# A nanobody against a DUF4365 domain

A lone cysteine lies among the alanines of a helix in this target, a DUF4365 domain-containing protein from Pseudomonadota. The helix offers a low, nonpolar surface with acidic residues at one end, and neighboring strands add hydrophobic side chains. All structures and binding effects described here are computed predictions, and none comes from an experiment.

Target sequence: MDALLADSDTKEAYSIAYVCAVAASAGYAVATRHHDRDSIDLTIEAGESMRLKIDIQIKATVNLDGDGTTFRYALKQKNYDDLRIETQTPRILVVLHLPPEKEHWLTILDQELTLRNCAYWVCLTGLPVNDNQTSTTIDVPASNSFNTESLIELMRKSRSGRIS

Starting nanobody: EVQLVESGGGLVQAGGSLRLSCAASGFTGRIIAMYWYRQAPGKEREWVAAILIFGSTFYADSVKGRFTISRDNSKNTVYLQMNSLKPEDTAVYYCNVLVMESKHRLDNYWGQGTQVTVSS

Folding the sequences together gives this model.
Amino acid sequence: MDALLADSDTKEAYSIAYVCAVAASAGYAVATRHHDRDSIDLTIEAGESMRLKIDIQIKATVNLDGDGTTFRYALKQKNYDDLRIETQTPRILVVLHLPPEKEHWLTILDQELTLRNCAYWVCLTGLPVNDNQTSTTIDVPASNSFNTESLIELMRKSRSGRIS
Amino acid sequence: EVQLVESGGGLVQAGGSLRLSCAASGFTGRIIAMYWYRQAPGKEREWVAAILIFGSTFYADSVKGRFTISRDNSKNTVYLQMNSLKPEDTAVYYCNVLVMESKHRLDNYWGQGTQVTVSS
């Protein structure tokens, strides 16, 4: 059953590479953090002087339900509890929406929505604590496409200390 | 356990070419991206080029059209072909590899660096 293991590892690898591609297209460096074994975290840094940083937790899913304006995503409670806390470096969640068919993950040139740049970002800073045990469903605005232009804007906002 | 072995640096006249190599070994995870960075004396390290697991390539504006990053998947080796070299390209060049390890852990590994000196 090598395909099942490869699918899981490939999905995660592709989501990391997607974020790296967006950072590279914007001219930014990436660095790693060793905070949490259950989550994938990258720091994106401006090149020289490196005054501007943003921390990104990365998720990938083949299921991202929405109404055309807002997607809903079930985030593990540990990650929600972590990401809602204000930190010196601004933090966002990036969710890569992948097509259900593994064969379409590699065909980024395809005009299908499941194959184009379908990552979205959200900032959870300041959201309320809750008593959930397993997960919290969060709203991810469909207008928050994660791409080169939006990353540049996010980095610019990080200078002023306010992302949203 | 992870080793990055860089080679190909040296002294070259302006307008010349060099090809850097970096062979990665000893990792257990999946290579997500391979990078070249450089650091000139008295300056901060800057990103130069990237090649991702998809094969996509990206370049800093200062080297576009002159430098080409490539990889040999069979050897886990990344190359930087540097053409039309300028004195401003003088720096120590570093290889960096981003690896997704077991249990979804991300690690960056750095080479020791190789000196490139471009004389006018």
């Amino acid at each position: 059953m090598d395909a099942l293991l490869a699918d899981s590892d490939t999905k995660e690898a592709y989501s990391i590479a997607y974020v790296c591609a967006v950072a590279a297209s914007a001219g930014y460096a990436v660095a790693t953090r060793h905070h949490d074994r259950d989550s994938i975290d990258l720091t994106i840094e401006a090149g020289e002087s490196m005054r501007l940083k943003i921390d990104i937790q990365i998720k990938a899913t083949v299921n991202l339900d929405g109404d055309g304006t807002t997607f809903r995503y079930a985030l593990k409670q540990k990650n929600y509890d972590d990401l809602r806390i204000e930190t010196q470096t601004p933090r966002i969640l990036v969710v890569l929406h992948l097509p259900p068919e593994k064969e379409h993950w590699l065909t980024i040139l395809d005009q299908e929505l499941t194959l184009r740049n379908c990552a979205y970002w959200v900032c959870l800073t300041g959201l309320p604590v809750n008593d959930n045990q397993t997960s919290t469903t969060i709203d991810v605005p469909a207008s928050n496409s994660f791409n080169t232009e939006s990353l540049i804007e996010l980095m610019r906002k990080s200078r002023s200390g306010r992302i949203s | 356990e992870v080793q990055l072995v860089e080679s190909g640096g040296g002294l070259v006249q302006a307008g010349g070419s060099l090809r850097l190599s970096c062979a990665a070994s000893g990792f257990t995870g999946r290579i997500i991206a391979m990078y070249w960075y450089r650091q000139a004396p008295g300056k901060e390290r800057e990103w130069v080029a990237a090649i991702l697991i998809f094969g996509s390539t990206f370049y800093a504006d200062s080297v576009k059209g002159r430098f080409t990053i490539s990889r040999d998947n069979s050897k886990n080796t990344v190359y930087l072909q540097m053409n039309s070299l300028k004195p401003e390209d003088t720096a120590v060049y570093y290889c960096n590899v981003l690896v997704m390890e077991s249990k979804h852990r991300l690690d960056n590994y750095w080479g020791q660096g190789t000196q490139v000196t471009v004389s006018s």

Numbering is sequential along each chain and follows no antibody scheme. At the start, the binder's CDR1 and CDR2 lie along the target helix around that cysteine, C20, while CDR3 reaches from target D9 and E12 to the strand residues T32, I40 and L42. Every mutation is in the binder, and each mutant is built on and compared with the incumbent, the best design so far.

## The helix and its acidic end

What happens with L52M in CDR2 and S102G in CDR3? Computed binding goes down sharply. In the incumbent, binder L52 rests on target C20 and A21, and S102 has no lasting contact. The mutant cannot be placed reliably on the target. Methionine and glycine both add flexibility, which may carry a cost, but the contacts do not show which mutation matters.

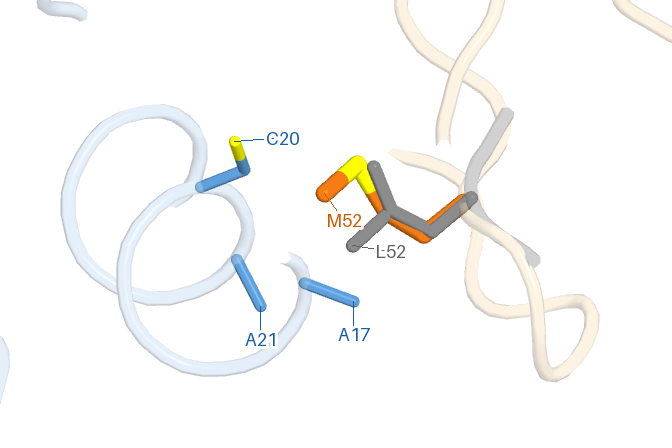
L52M is overlaid on the incumbent's pose near target A17, C20 and A21, with the old side chain gray, the new one orange and target residues blue. Here and below, any dashes link polar atoms that lie close in one sampled model; the text goes by what most predictions agree on, which may be fewer bonds.

How do M100Y and L106A, both in CDR3, fare together? The calculation strongly disfavors them. Binder M100 lies against target D9, E12, A13 and I16, while binder L106 touches I16, T32, I40 and L42. With one side chain enlarged and the other cut back, no dependable binding mode emerges. This pair alone cannot assign the blame.

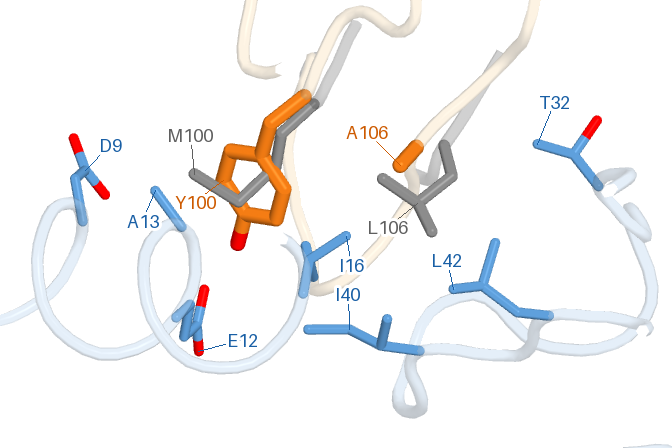
M100Y and L106A are overlaid on the incumbent's pose among target D9, E12, A13, I16, T32, I40 and L42.

What if L52M, M100Y and S102G are combined? Computed binding goes up, and this mutant becomes the incumbent. Binder Y100 keeps the methionine's contacts, reaches target I40 and hydrogen-bonds to D9 and E12. M52 still covers target C20 and A21, and G102 grazes D9. The backbones of binder K103 and H104 gain hydrogen bonds to D9 and E12, respectively, and H104 now leans on target D38.

Only M100Y separates this mutant from the first, so tyrosine makes the difference in this background. Its ring can cover nonpolar surface while its hydroxyl engages the acids.

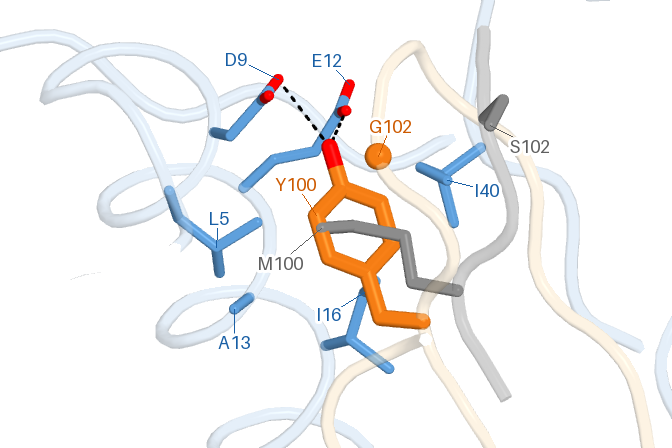
M100Y and S102G are shown with target L5, D9, E12, A13, I16 and I40.

What does Y100R do in CDR3? It is heavily disfavored by the calculation. Arginine might seem a natural partner for target D9 and E12, yet no trustworthy pose remains. The likely lesson is that opposite charge cannot replace a ring that also fits against target A13, I16 and I40.

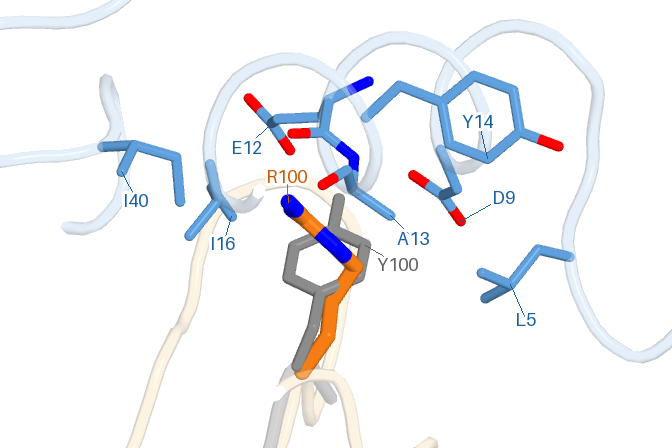
Y100R is overlaid on the incumbent's pose near target D9, E12, A13, I16 and I40.

## Where the helix meets the strands

What comes of R30K in CDR1, A50V in CDR2 and L106V in CDR3? Computed binding is essentially unchanged, and the incumbent stays. Binder V106 holds on to target I16, T32 and L42 but falls short of I40. Position 30 trades target L5 for M1, position 50 still only brushes A24, and contact with target A17 passes from binder F54 to M52. A shorter branched side chain seems tolerable at 106, at least in this company.

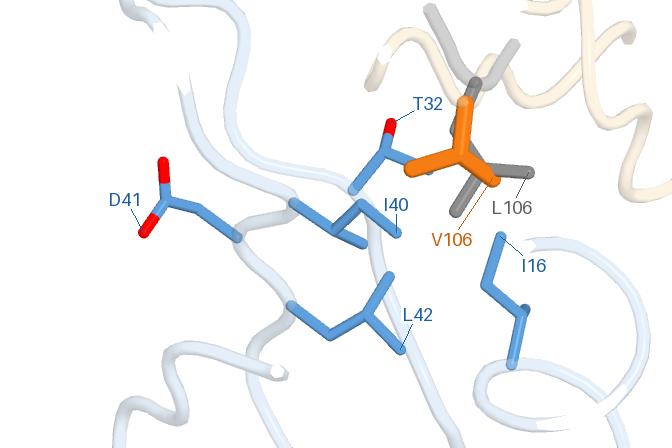
L106V is shown with target I16, T32, I40, D41 and L42.

How does CDR3 respond to L98G, Y100E and G102I? Computed binding falls steeply. The nanobody adopts a different pose, in which none of these positions keeps a steady contact. Gone are the tyrosine's interactions and the light touch of binder L98 on target I16, C20 and T32. Glutamate would plausibly be repelled by target D9 and E12, though the other mutations may contribute.

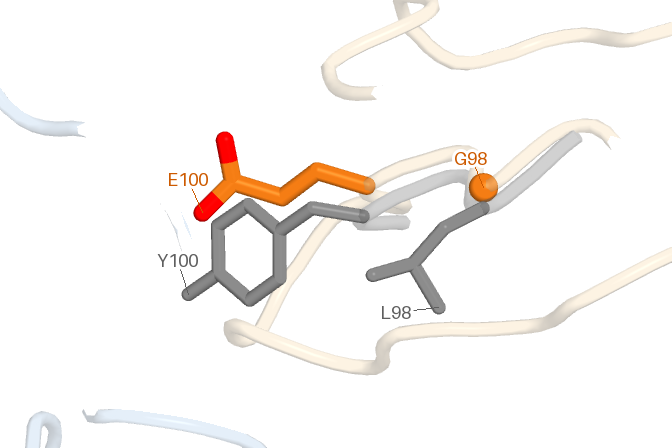
Y100E and L98G are shown with the incumbent laid onto the mutant's pose and no target residues drawn.

What about L106A by itself? The calculation disfavors it by a wide margin. The mutant has no reliable pose, presumably because a methyl group cannot fill the space that leucine occupies among target I16, T32, I40 and L42. This mutation could therefore be enough to explain the earlier result for M100Y with L106A.

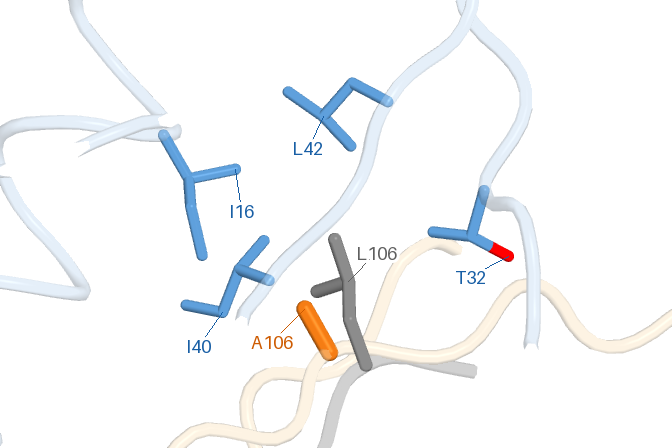
L106A is shown with target I16, T32, I40 and L42.

Where do F54L in CDR2 and Y100N in CDR3 lead? To a large drop in computed binding. Binder F54 lies against target Y14 and A17 and the target's own L106 and L113. Leucine offers less surface there, and asparagine at 100 can form hydrogen bonds but lacks tyrosine's reach. The pose becomes uncertain, and the loss of either ring could be responsible.

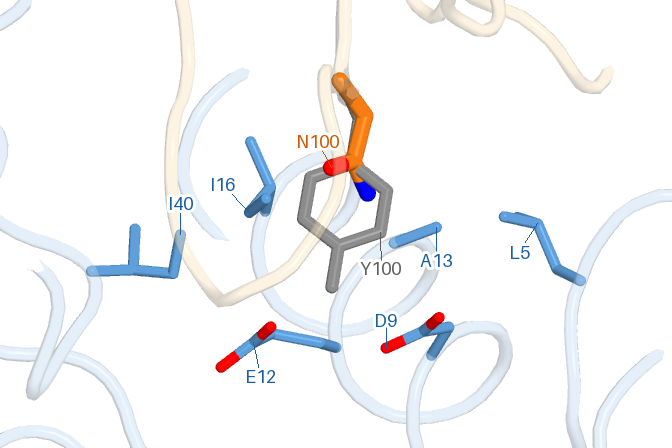
Y100N is overlaid on the incumbent's pose near target D9, E12, A13, I16 and I40.

## The alanine-rich face

What is the effect of F58L in CDR2 with L98V in CDR3? This pair is strongly disfavored by the calculation. In the incumbent, binder F58 spreads across target A21, A24 and S25, while L98 sits at the margin of I16, C20 and T32. Both replacements remain hydrophobic but are smaller, and no convincing pose is found. Their separate effects are unknown.

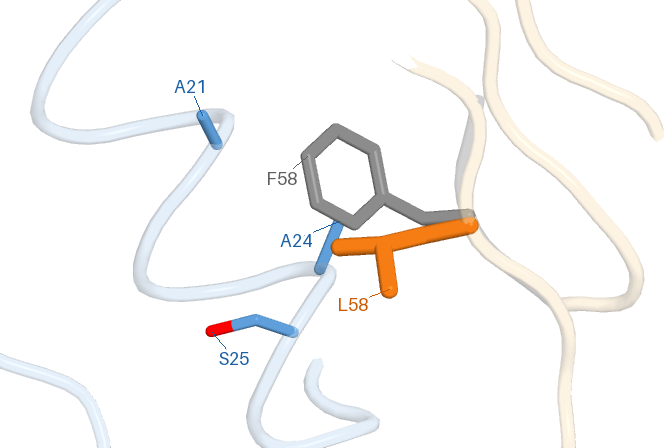
F58L is overlaid on the incumbent's pose beside target A21, A24 and S25.

And F58V alone? Computed binding goes far down. Valine retains target A24 but loses A21 and S25. These small target residues leave a shallow surface, which a broad aromatic ring probably covers better than a short branched side chain can.

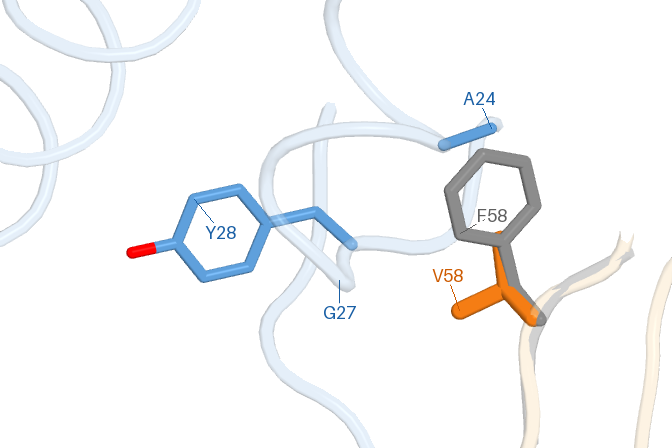
F58V is shown near target A24, G27 and Y28, with the incumbent laid onto the mutant's pose.

How does I53M in CDR2 compare? The calculation favors it, making it the new incumbent. Binder I53 only skims target A17, whereas methionine settles against it. The longer, unbranched side chain seems better able to reach an alanine that projects so little from the helix.

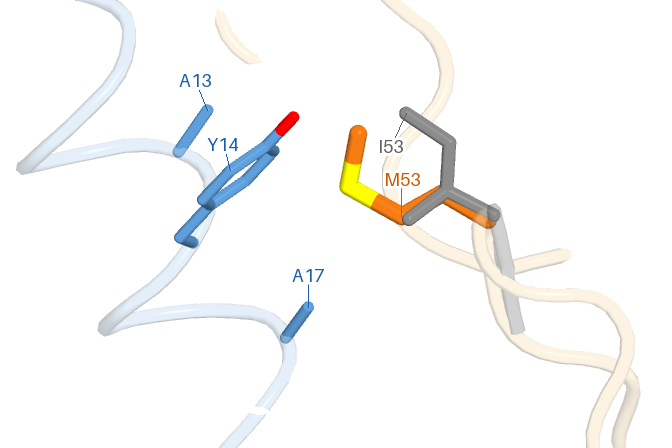
I53M is shown with target A13, Y14 and A17.

What follows from R30I in CDR1 and E101Y in CDR3? Computed binding rises, and both mutations are carried forward. Binder R30 rests on target L5, whereas I30 only brushes L5 and A13. Position 101 has no steady contact before or after. Elsewhere, binder E46 no longer sits close to the like-charged target E48, which may relieve some repulsion. The local contacts do not explain the gain, and neither mutation can be credited alone.

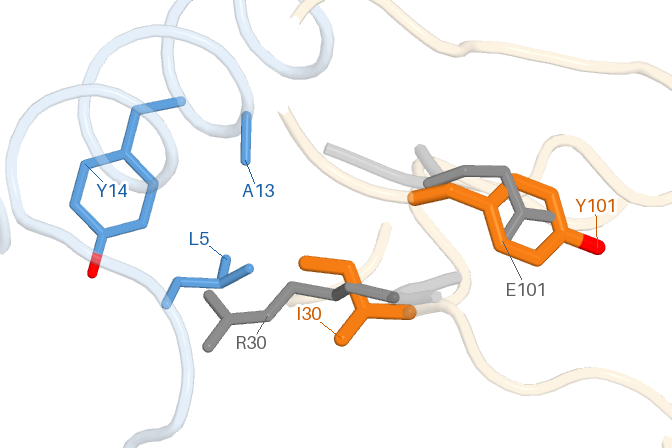
R30I and E101Y are shown with target L5, A13 and Y14.

What do A50L and M52F in CDR2 do alongside R105T in CDR3? They are disfavored by the calculation. Binder F52 adds target A17 to its contacts with C20 and A21, but binder M53 loses A17 and I32 loses target I16. Positions 50 and 105 remain marginal, near target A24 and I40, respectively. The added bulk may displace neighbors that already fit, although no single mutation is isolated.

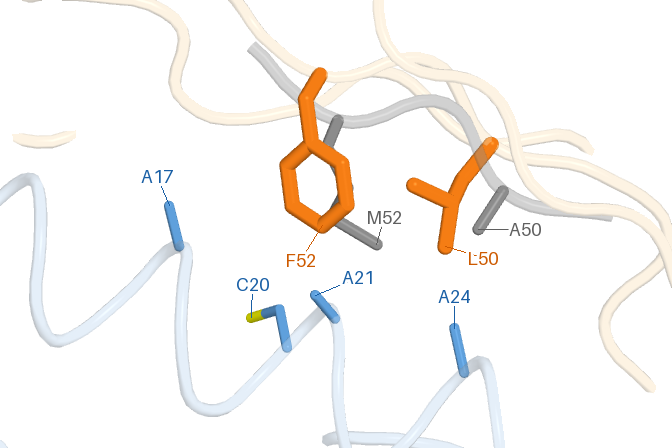
M52F and A50L are shown with target A17, C20, A21 and A24.

What is the result of I32V in CDR1? Computed binding goes down. Valine keeps target I16 and A17 but no longer reaches A13. It is just one carbon smaller than isoleucine, which suggests that the fit along this part of the helix is close.

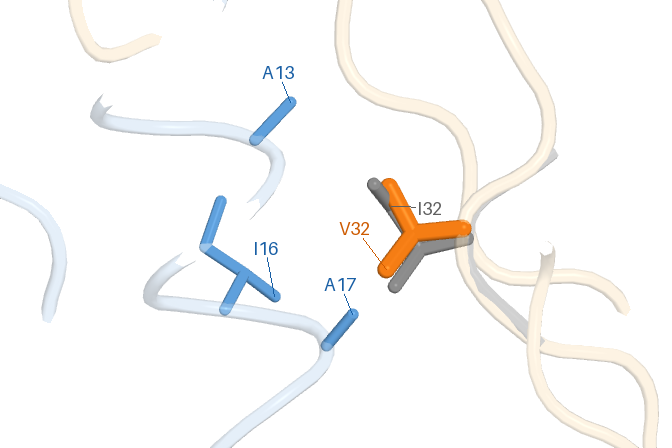
I32V is shown with target A13, I16 and A17.

## CDR3 and the flanks of the helix

How are F58D in CDR2 and L106W in CDR3 received? The calculation disfavors them severely. Aspartate brings a charge to the largely nonpolar patch at target A21, A24 and S25, while tryptophan may be too large for the space among I16, T32, I40 and L42. Either could explain why the mutant has no well-defined pose.

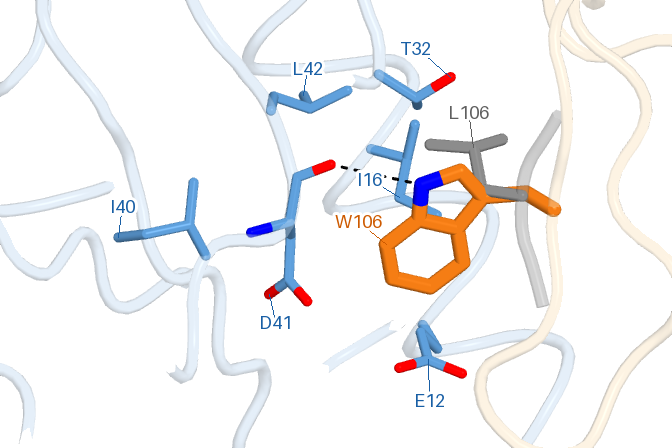
L106W is shown with target E12, I16, T32, I40, D41 and L42.

What does K103N change in CDR3? Computed binding stays about level, so the incumbent is kept. Binder N103 makes the same backbone hydrogen bond to target D9 as lysine does. Because that bond uses the main chain, the positive side chain appears dispensable.

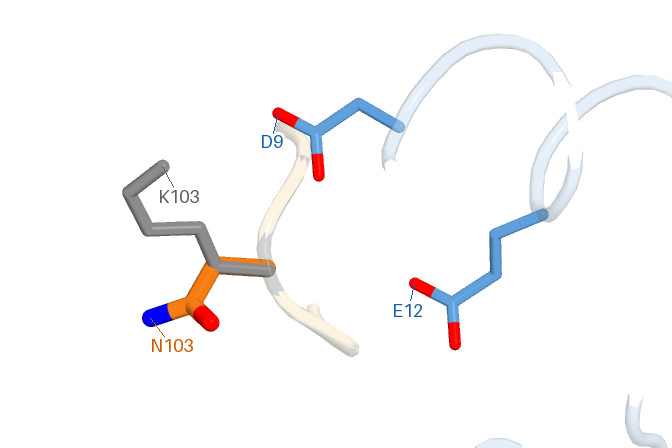
K103N is shown with target D9 and E12.

What happens with Y35N in CDR1 and L106F in CDR3? Computed binding drops a long way. Binder Y35 lightly touches target C20 and V30, and asparagine removes its ring. Phenylalanine puts a wider, rigid group where leucine fits against target I16, T32, I40 and L42. No reliable pose results. Crowding at 106 would agree with the tryptophan mutant, but each comes with a second mutation.

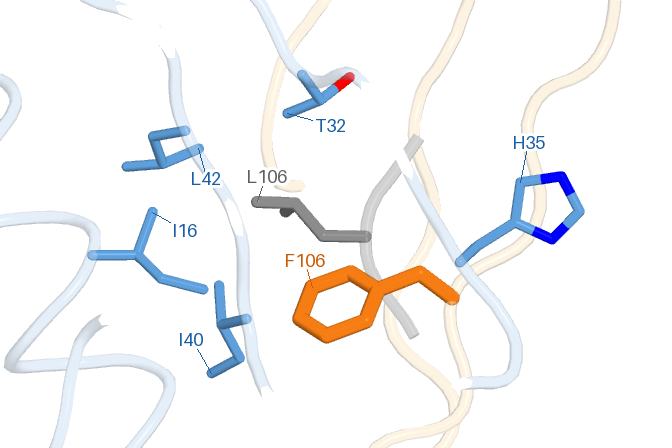
L106F is shown with target I16, T32, H35, I40 and L42.

## The whole interface

The best design overall is the incumbent established by R30I and E101Y, which also carries L52M, I53M, M100Y and S102G. The calculation favors it greatly over the start and predicts its interface with confidence.

Final nanobody: EVQLVESGGGLVQAGGSLRLSCAASGFTGIIIAMYWYRQAPGKEREWVAAIMMFGSTFYADSVKGRFTISRDNSKNTVYLQMNSLKPEDTAVYYCNVLVYYGKHRLDNYWGQGTQVTVSS

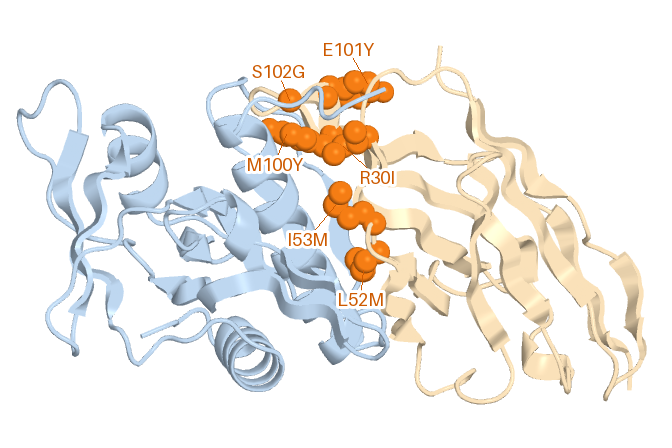
The final complex shows the target in pale blue and the binder in pale orange, with side chains that differ from the start as orange spheres.

The predictions favor close hydrophobic cover along the target helix. Binder position 32 prefers isoleucine to valine against A13, I16 and A17, and position 53 prefers methionine to isoleucine against A17. Binder M52 covers target C20 and A21, though it is not shown to beat leucine. Position 58 favors a broad ring over A21, A24 and S25. Binder F54 meets the target's Y14, L106 and L113, and framework W47 lies on target A24 and G27.

At the acidic end, the predictions favor tyrosine at binder position 100, which combines nonpolar contact with hydrogen bonds to target D9 and E12. The backbones of binder 103 and 104 help hold the same acids. Toward the strands, binder position 106 suits a medium aliphatic side chain, with leucine retained and valine apparently tolerated. Binder N108 hydrogen-bonds to target T32 and E44 forms a salt bridge with target R51, but neither is tested by mutation.

The clearest things to avoid, by these predictions, are arginine at binder position 100, alanine at 106 and valine at 58 or 32. Acids at 58 or 100, aromatic rings at 106 and extra bulk at 50 and 52 also look unpromising, though that evidence comes only from combined mutations.